Reshaping a minibinder against a Weissella aminopeptidase

A tryptophan on a strand is the landmark of this site on an aminopeptidase from Weissella, where hydrophobic strand residues meet a group of helices. The binder is a helical miniprotein of 89 residues.

Target sequence: MTIANFDTLLAKYADVIITKGINVQKGQDVLIYAEIDQVPLTHALIAAAYAKGANKVDVEWKDSYLQKEFLNHADETTIATVPIWETVRAEYLVGRNTSRISVVSADPDALGSVNPDTVATYAKAAARAKKPIMEATMNNDLSWVVVSAASQAWAEKVFPELQGEAATDRLWSEIFKITRIGVTNDVEADWDAHIAKLTEKATWLNENNFKELRYTSPSECDPSS

Starting binder sequence: GKSPYEEFVEEVKEIAKEIGSDSNKLLLLLFIRLAFVVSSNGKNKKKLIAEIAEFIAEYSPKPLSPEEIIKLAEKLYKAFKNAFKEYLF

Backbone model:
């Protein structure tokens, strides 16, 4: 990593995720989903969550190599079946009002070499395991956030003129730029200003643009469709 | 079939083609922008559409009318919301 002050920037990114993303409260359980190549950001998130008084921070690691090997070799019954402990875990997480952070860094084509029907079968099984969390969202306010992190595979697709560390560094630089993370700036203040701007635009859209857009779009059928 | 995330990627590629932009860069930058407005503490549909619209207006290499921008933003909002079910649940 050749980005100057990278550890400082990563810590500030983690801080805004913990405070603005899920607003961790004292005593809150937190679950982080992350690819195994995102250990530095995941450690920064763990530290930031405990600094805000989190009770238990846990990580569910993802490994695309592990997933590909499983989907290419396991029998269809195993792939289609949710082990009971995954369902029980989902129920436990709901009962604890666990806040969830999803760190997304995987190449969108990571499973491109796997049989698509097999991928779909696994996705259905995984969704069934998560059903208690989905249902509980309607009954409880479970906090969650999705954030991006730089992987080499995705960085090389976005910046095909770059390879390896150079591509990853460039992608991190774009992530920090977009998320308003700088060495000297007040990240919370900059985010507060951005949200205020979005609120103003959203209000304007309700009162003015919807009338104009309704004239130019099929949304005039909204009550019946 | 495709996962909800793969459907989101395909929608981003379609929009990138329509506006004449690079699909991989559009995908990444859009996904990053949405991460900070998609949380249980601030998930206002209109704020998400406004964030996507601001992104399209800023990123598009050619001018788009407000109507075009909002139409594209609404399509992306629907695709994005579906894609995140795997990470929320």
């Amino acid at each position: 990593m050749t980005i100057a002050n990278f550890d400082t920037l990563l810590a500030k990114y983690a801080d805004v995720i913990i405070t603005k993303g899920i607003n961790v409260q004292k005593g809150q359980d937190v679950l982080i989903y992350a690819e195994i190549d995102q250990v530095p950001l995941t450690h920064a998130l763990i530290a930031a969550a405990y600094a805000k008084g989190a009770n238990k921070v846990d990580v569910e690691w993802k490994d695309s190599y592990l997933q590909k090997e499983f989907l290419n070799h396991a029998d269809e019954t195993t792939i289609a079946t949710v082990p009971i402990w995954e369902t029980v875990r989902a129920e436990y997480l709901v009962g604890r009002n666990t806040s969830r952070i999803s760190v997304v860094s995987a190449d969108p084509d990571a499973l491109g070499s796997v049989n698509p029907d097999t991928v779909a079968t696994y996705a259905k099984a995984a969704a069934r395991a998560k059903k208690p969390i989905m249902e509980a969202t309607m009954n409880n306010d479970l906090s969650w956030v999705v954030v991006s992190a730089a992987s080499q595979a995705w960085a090389e697709k976005v910046f095909p003129e770059l390879q390896g560390e150079a591509a990853t560094d460039r992608l991190w630089s774009e992530i920090f730029k977009i998320t308003r993370i700088g060495v000297t700036n007040d990240v919370e203040a900059d985010w507060d200003a951005h949200i205020a701007k979005l609120t103003e635009k959203a209000t304007w859209l309700n009162e003015n643009n919807f009338k104009e857009l309704r004239y130019t779009s099929p949304s005039e059928c909204d009550p019946s469709s | 079939g495709k996962s909800p995330y793969e459907e989101f990627v395909e929608e981003v590629k379609e929009i990138a083609k329509e506006i004449g932009s690079d699909s991989n860069k559009l995908l990444l930058l859009l996904f990053i922008r949405l991460a900070f407005v998609v949380s249980s503490n601030g998930k206002n549909k209109k704020k998400l559409i406004a964030e996507i619209a601001e992104f399209i207006a800023e990123y598009s290499p050619k001018p788009l009318s407000p109507e075009e921008i909002i139409k594209l933003a609404e399509k992306l909002y629907k695709a994005f919301k579906n894609a995140f079910k795997e990470y929320l649940f």

Every structure and outcome here reflects a computed view of the interface, and none is a laboratory measurement. Each round makes one or more replacements in the running best, which at first is the starting binder.

Q: Round 1 combines A35L, F36E and L88F. Binder Ala35 rests on target Val146 and Val147, binder Phe36 fills a pocket including target Val16, Ile17 and Trp191, and binder Leu88 meets target Trp144. Is the trio predicted to weaken or strengthen binding?

A: Weaken it, so the starting design stays. The variant cannot be placed reliably on the target. Burying a charged glutamate in a hydrophobic pocket is a plausible cause, but the three replacements are not tested separately.

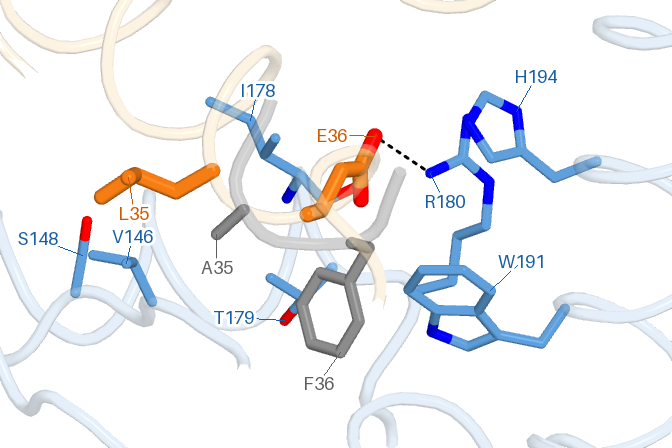
F36E and A35L near target Val146, Thr179 and Trp191, with old side chains gray, new ones orange and target residues blue. Here and below, any dashes link polar atoms that lie close in one sampled model; the discussion ignores those that don't recur across predictions.

Q: Round 2 tries F31W in the binder's second helix, where Phe31 lies against target strand residues Val104 and Val146. How does it change modelled binding?

A: It leaves modelled binding about as is, and Phe31 stays. The tryptophan only grazes target Val104 and Ser148, so the larger ring brings no extra packing there.

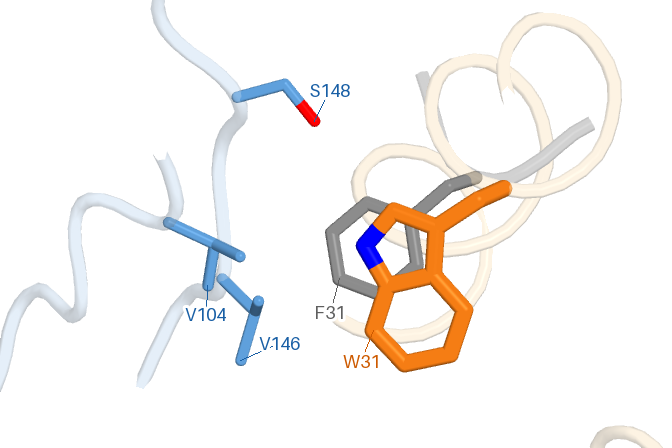
F31W beside target Val104, Val146 and Ser148.

Q: Round 3 makes L27A, shortening a second-helix leucine that just brushes target Pro108 and Trp154. Is predicted binding up, down or flat?

A: Flat, and Leu27 is retained. The alanine has no consistent target contact, but the leucine apparently offers little to lose.

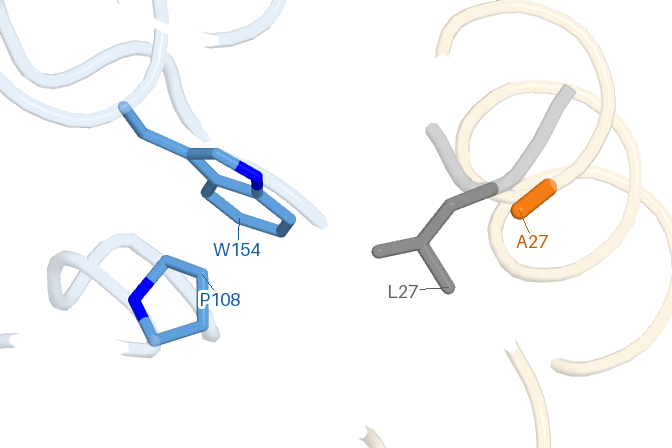
L27A near target Pro108 and Trp154.

Q: Round 4 introduces I32Y on the same helix, where binder Ile32 nestles among target Ser148, Ile175 and Ile178. Should we expect it to leave binding intact or change it?

A: Change it for the worse, the prediction says, and Ile32 stays. No dependable bound arrangement emerges. A long ring with a polar tip probably fits poorly in a space that suits a compact hydrophobic branch.

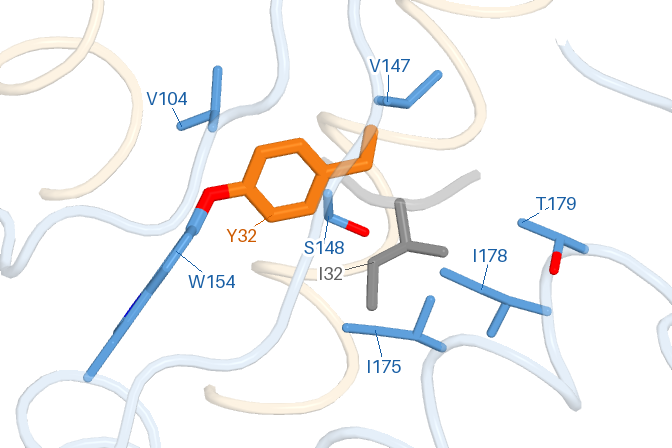
I32Y among target Ser148, Trp154, Ile175 and Ile178.

Q: Round 5 tests L29Y, at a second-helix leucine that leans on target Ile178. Is the effect on computed affinity enhancing, neutral or detrimental?

A: Enhancing, and L29Y enters the running best. The tyrosine keeps target Ile178 and also reaches Glu174. Its ring likely covers more of this target helix, and its hydroxyl suits a partly polar surface.

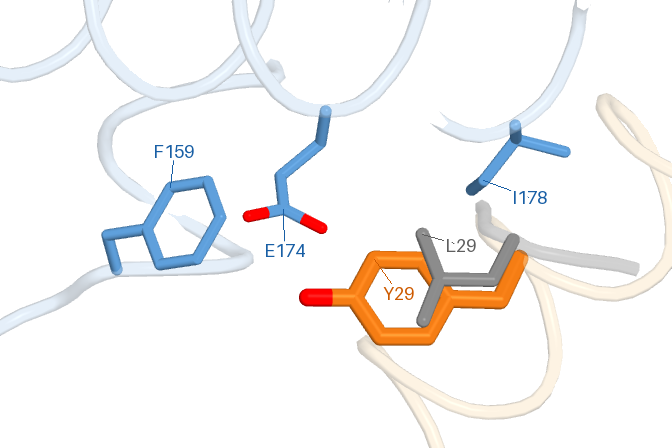
L29Y beside target Phe159, Glu174 and Ile178.

Q: Round 6 makes L28A next door, where binder Leu28 presses against target Trp154, Val158 and Leu171. Does the variant show enhanced predicted affinity over the running best?

A: Yes, enhanced, and L28A is carried forward. The alanine still touches target Trp154 and Val158. Binder Ile32 now reaches that tryptophan too, and binder Lys25 hydrogen-bonds to the backbone of target Val158. The smaller side chain may let the helix settle closer.

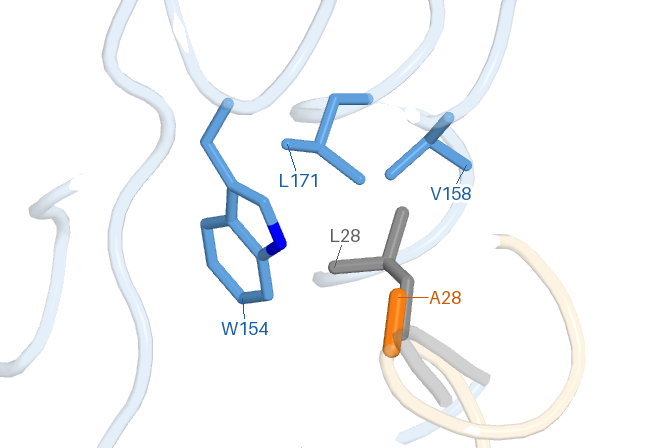
L28A facing target Trp154, Val158 and Leu171.

Q: Round 7 tries I70V in the binder's fourth helix, where Ile70 currently touches target Phe210. Does it weaken or strengthen modelled binding?

A: Neither; it is steady, and Ile70 remains. The valine only skims target Leu205, suggesting that snug packing here matters little.

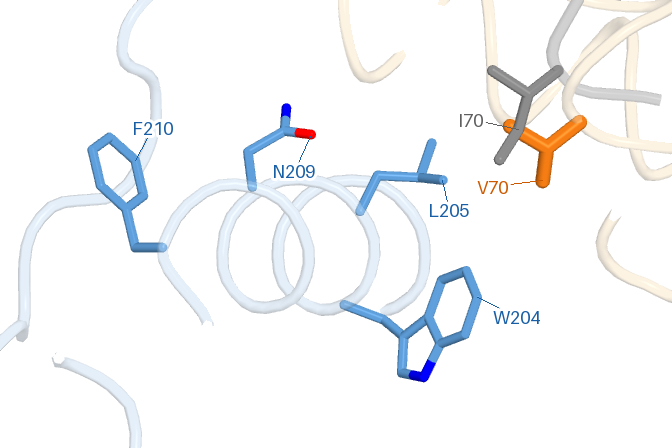
I70V near target Leu205 and Phe210.

Q: Round 8 combines N24Y, N44Q and F84Y. Binder Asn24, in the second helix, touches target Lys157; binder Asn44, in a loop, has no regular partner; and binder Phe84, in the fourth helix, meets target Trp144. Briefly, how does predicted binding change?

A: It stays much as it is, and none of the three is kept. Binder Tyr24 adds target Pro108, Trp154 and a hydrogen bond to Asp109, while binder Tyr84 bonds to the backbone of target Val146. However, the binder shifts, and its Ile32, Ala35 and Ser39 each give up a contact. Gains and losses may cancel.

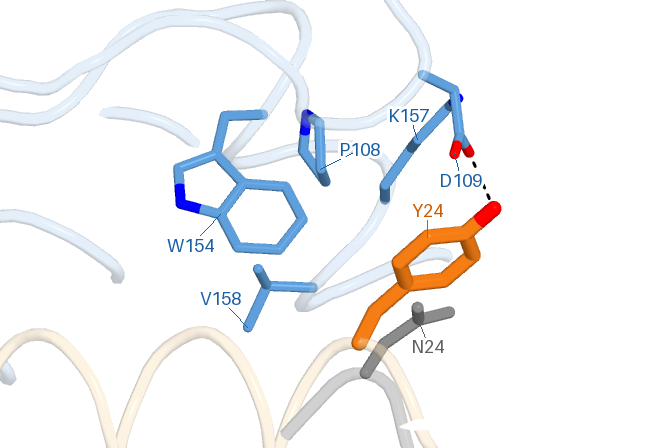
N24Y among target Pro108, Asp109, Trp154 and Lys157.

Q: Round 9 makes E58S in the binder's third helix, where Glu58 has no lasting target contact. Up, down or flat for computed binding?

A: Flat, so Glu58 stays. The serine does not engage the target either, which probably explains why losing the charge matters so little.

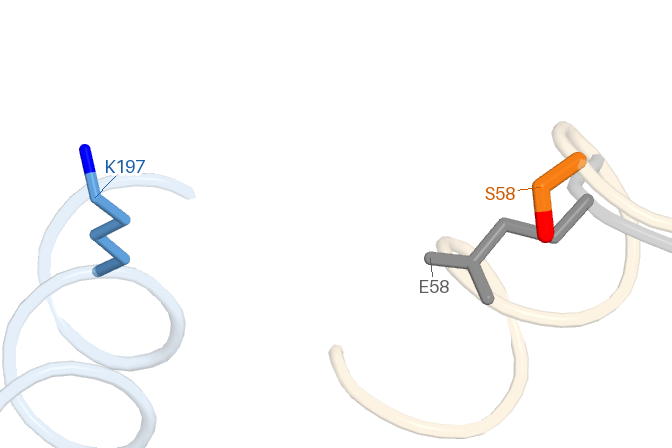
E58S with target Lys197.

Q: Round 10 combines F36M, G42Y and L88M. Binder Phe36 sits against target Val16, Val147, Thr179 and Trp191. Binder Gly42, in a loop, has no stable contact, and binder Leu88 touches target Met134 and Trp144. Should we expect binding to stay intact or change?

A: Change for the better, by a large predicted margin, and all three join the running best. Binder Met36 fits against target Val16, Ile17, Lys20, Val145 and Trp191, and its backbone hydrogen-bonds to that of target Val146. Binder Tyr42 covers target Met138 and Trp144. Binder Met88 keeps that tryptophan and bonds through its backbone to target Arg100. A flexible methionine may follow the pocket better than a rigid ring, and the tyrosine adds fresh packing, but no single replacement can claim the gain.

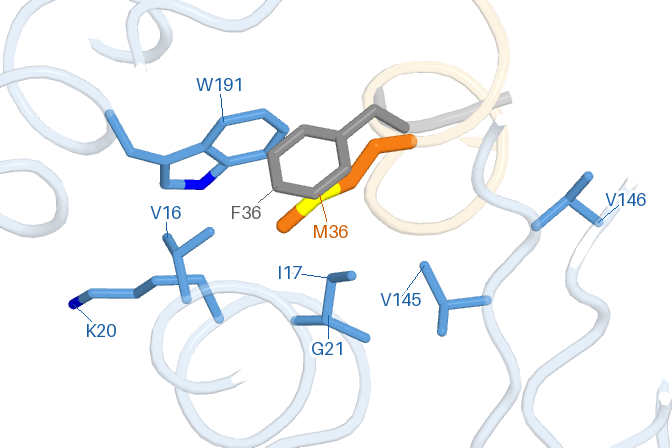
F36M among target Val16, Ile17, Lys20, Val145, Val146 and Trp191.

Q: Round 11 tests E54D in the third helix, where binder Glu54 forms a salt bridge with target Lys201. Is the predicted effect on affinity enhancing, neutral or detrimental?

A: Neutral, and Glu54 is retained. The aspartate touches the same lysine and preserves the bridge, so either length of acid seems to serve.

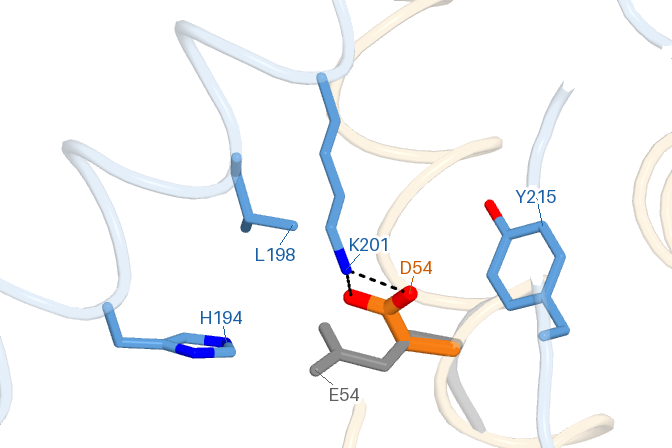
E54D near target Leu198 and Lys201.

Q: Round 12 tries K46N, at a third-helix lysine resting on target Ala202. Is modelled affinity enhanced over the running best?

A: No, it is comparable, and Lys46 stays. The asparagine also meets target Ala202, a contact that apparently needs no positive charge.

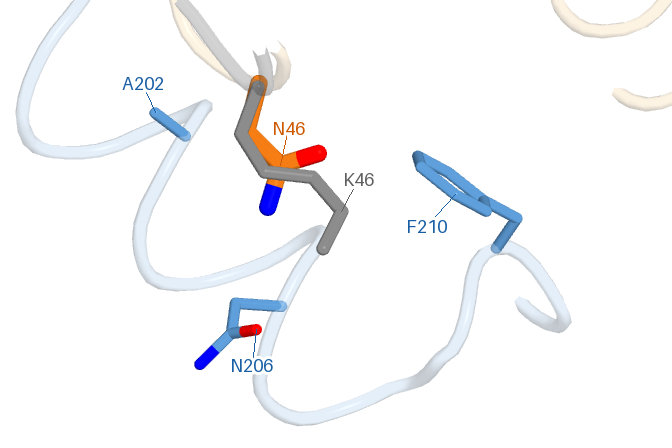
K46N beside target Ala202, Asn206 and Phe210.

Q: Round 13 makes E74Q in the fourth helix, where binder Glu74 scarcely reaches target Phe210. Is binding predicted to weaken or strengthen?

A: Neither; it holds steady, and Glu74 remains. The glutamine touches target Leu213, and binder Glu54 gains a salt bridge to target Lys197. These additions may be too peripheral to count.

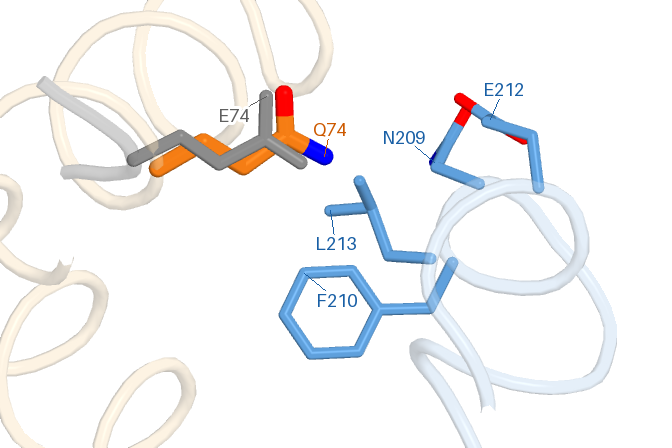
E74Q near target Phe210 and Leu213.

Q: Round 14 introduces K47I in the third helix. Binder Lys47 lies along target Leu198 and Thr199 and hydrogen-bonds to the threonine. In short, what happens to computed binding?

A: It is essentially unchanged, so Lys47 stays. The isoleucine keeps both neighbours and adds target Ala202, perhaps making up for the lost hydrogen bond.

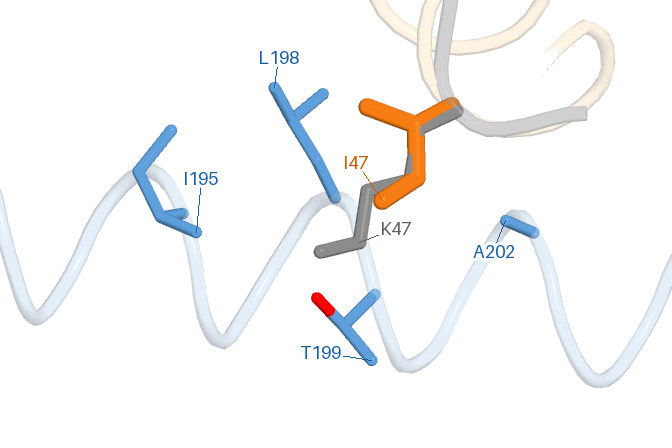
K47I against target Leu198, Thr199 and Ala202.

Q: Round 15 tests K43R, at a binder loop lysine that hydrogen-bonds to the backbone of target Met138. Does predicted binding go up, go down or stay flat?

A: It stays flat, and Lys43 is retained. The arginine makes the same bond and also touches target Asn140, so the two donors appear interchangeable.

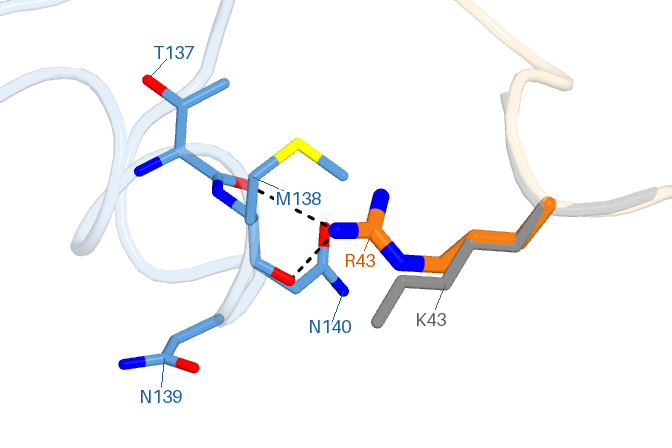
K43R beside target Met138 and Asn140.

Q: Round 16 makes I52A in the third helix, where binder Ile52 has no persistent contact with the target. Should we expect intact binding or a change?

A: A change for the better in the prediction, and I52A is carried forward. The alanine stays off the target too. Elsewhere, binder Ser39 gains packing against target Val146, and the backbone of binder Met88 bonds to target Thr137. The backbone of binder Phe89 trades a bond to target Lys130 for one to target Tyr33. The binder's helices may adjust internally, but contacts at the replaced position do not explain the gain.

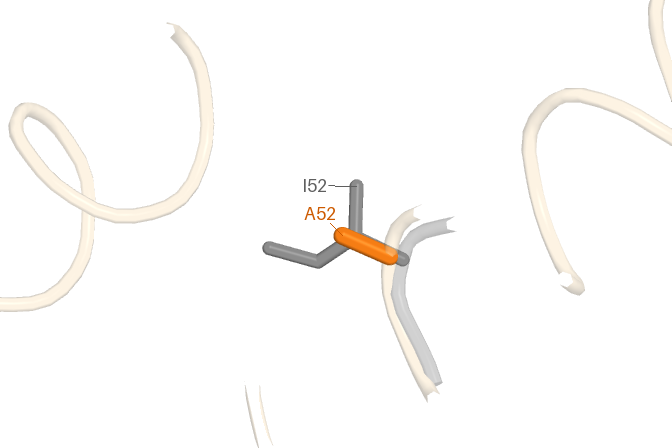
I52A in the binder, with no target residue close enough to be drawn.

Q: Round 17 tries E67R, reversing the charge of a fourth-helix glutamate that currently has no firm target contact. Does the variant show enhanced predicted affinity over the running best?

A: No, diminished, so Glu67 stays. The arginine finds no regular partner either. Binder Met88 loses its bond to target Thr137, and binder Phe89 gains packing with target Tyr33 but leaves target Ala127. An indirect effect of charge is possible, though the contacts offer no clear cause.

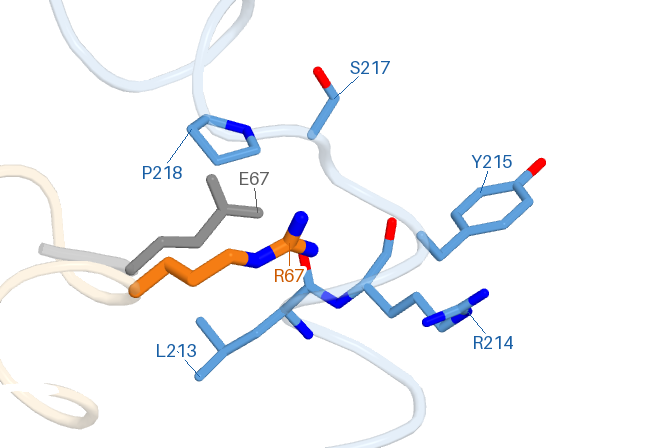
E67R with target Leu213, Arg214 and Tyr215.

The best design overall carries L28A, L29Y, F36M, G42Y, I52A and L88M. It is predicted to bind far better than the starting design, and its interface is modelled with confidence.

Final binder sequence: GKSPYEEFVEEVKEIAKEIGSDSNKLLAYLFIRLAMVVSSNYKNKKKLIAEAAEFIAEYSPKPLSPEEIIKLAEKLYKAFKNAFKEYMF

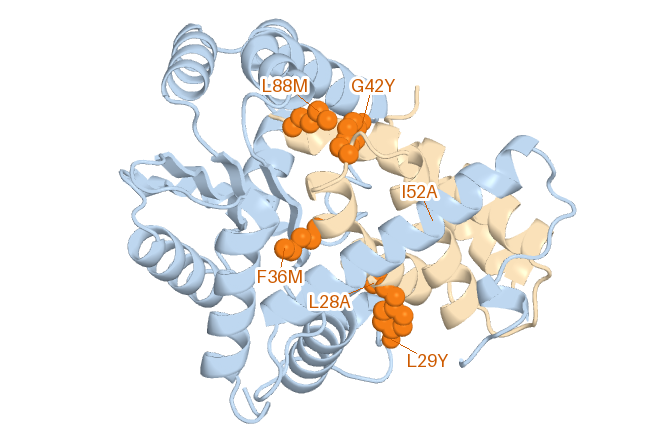
The whole final complex, with the target pale blue, the binder pale orange and side chains that differ from the start as orange spheres.

For this target, the predictions favor a binder whose second helix carries the interface with carefully sized, mostly hydrophobic side chains. That means a small alanine at binder position 28 against target Trp154 and Val158, a tyrosine at 29 over target Glu174 and Ile178, and a compact isoleucine at 32 beside target Ile175. They also favor, as a set, methionine at binder position 36 in the pocket of target Val16, Ile17 and Trp191, with tyrosine at 42 and methionine at 88 around target Trp144 and Met138.

Away from direct contact, the predictions prefer alanine to isoleucine at binder position 52 and glutamate to arginine at 67, for uncertain reasons. The replacements tried at binder positions 43, 46, 47 and 54 preserve their main partners and make little difference, and added contacts alone do not assure a predicted gain. The things to avoid are a bulky tyrosine at binder position 32 and, less certainly because it is tested only in combination, a charge in the hydrophobic pocket around position 36.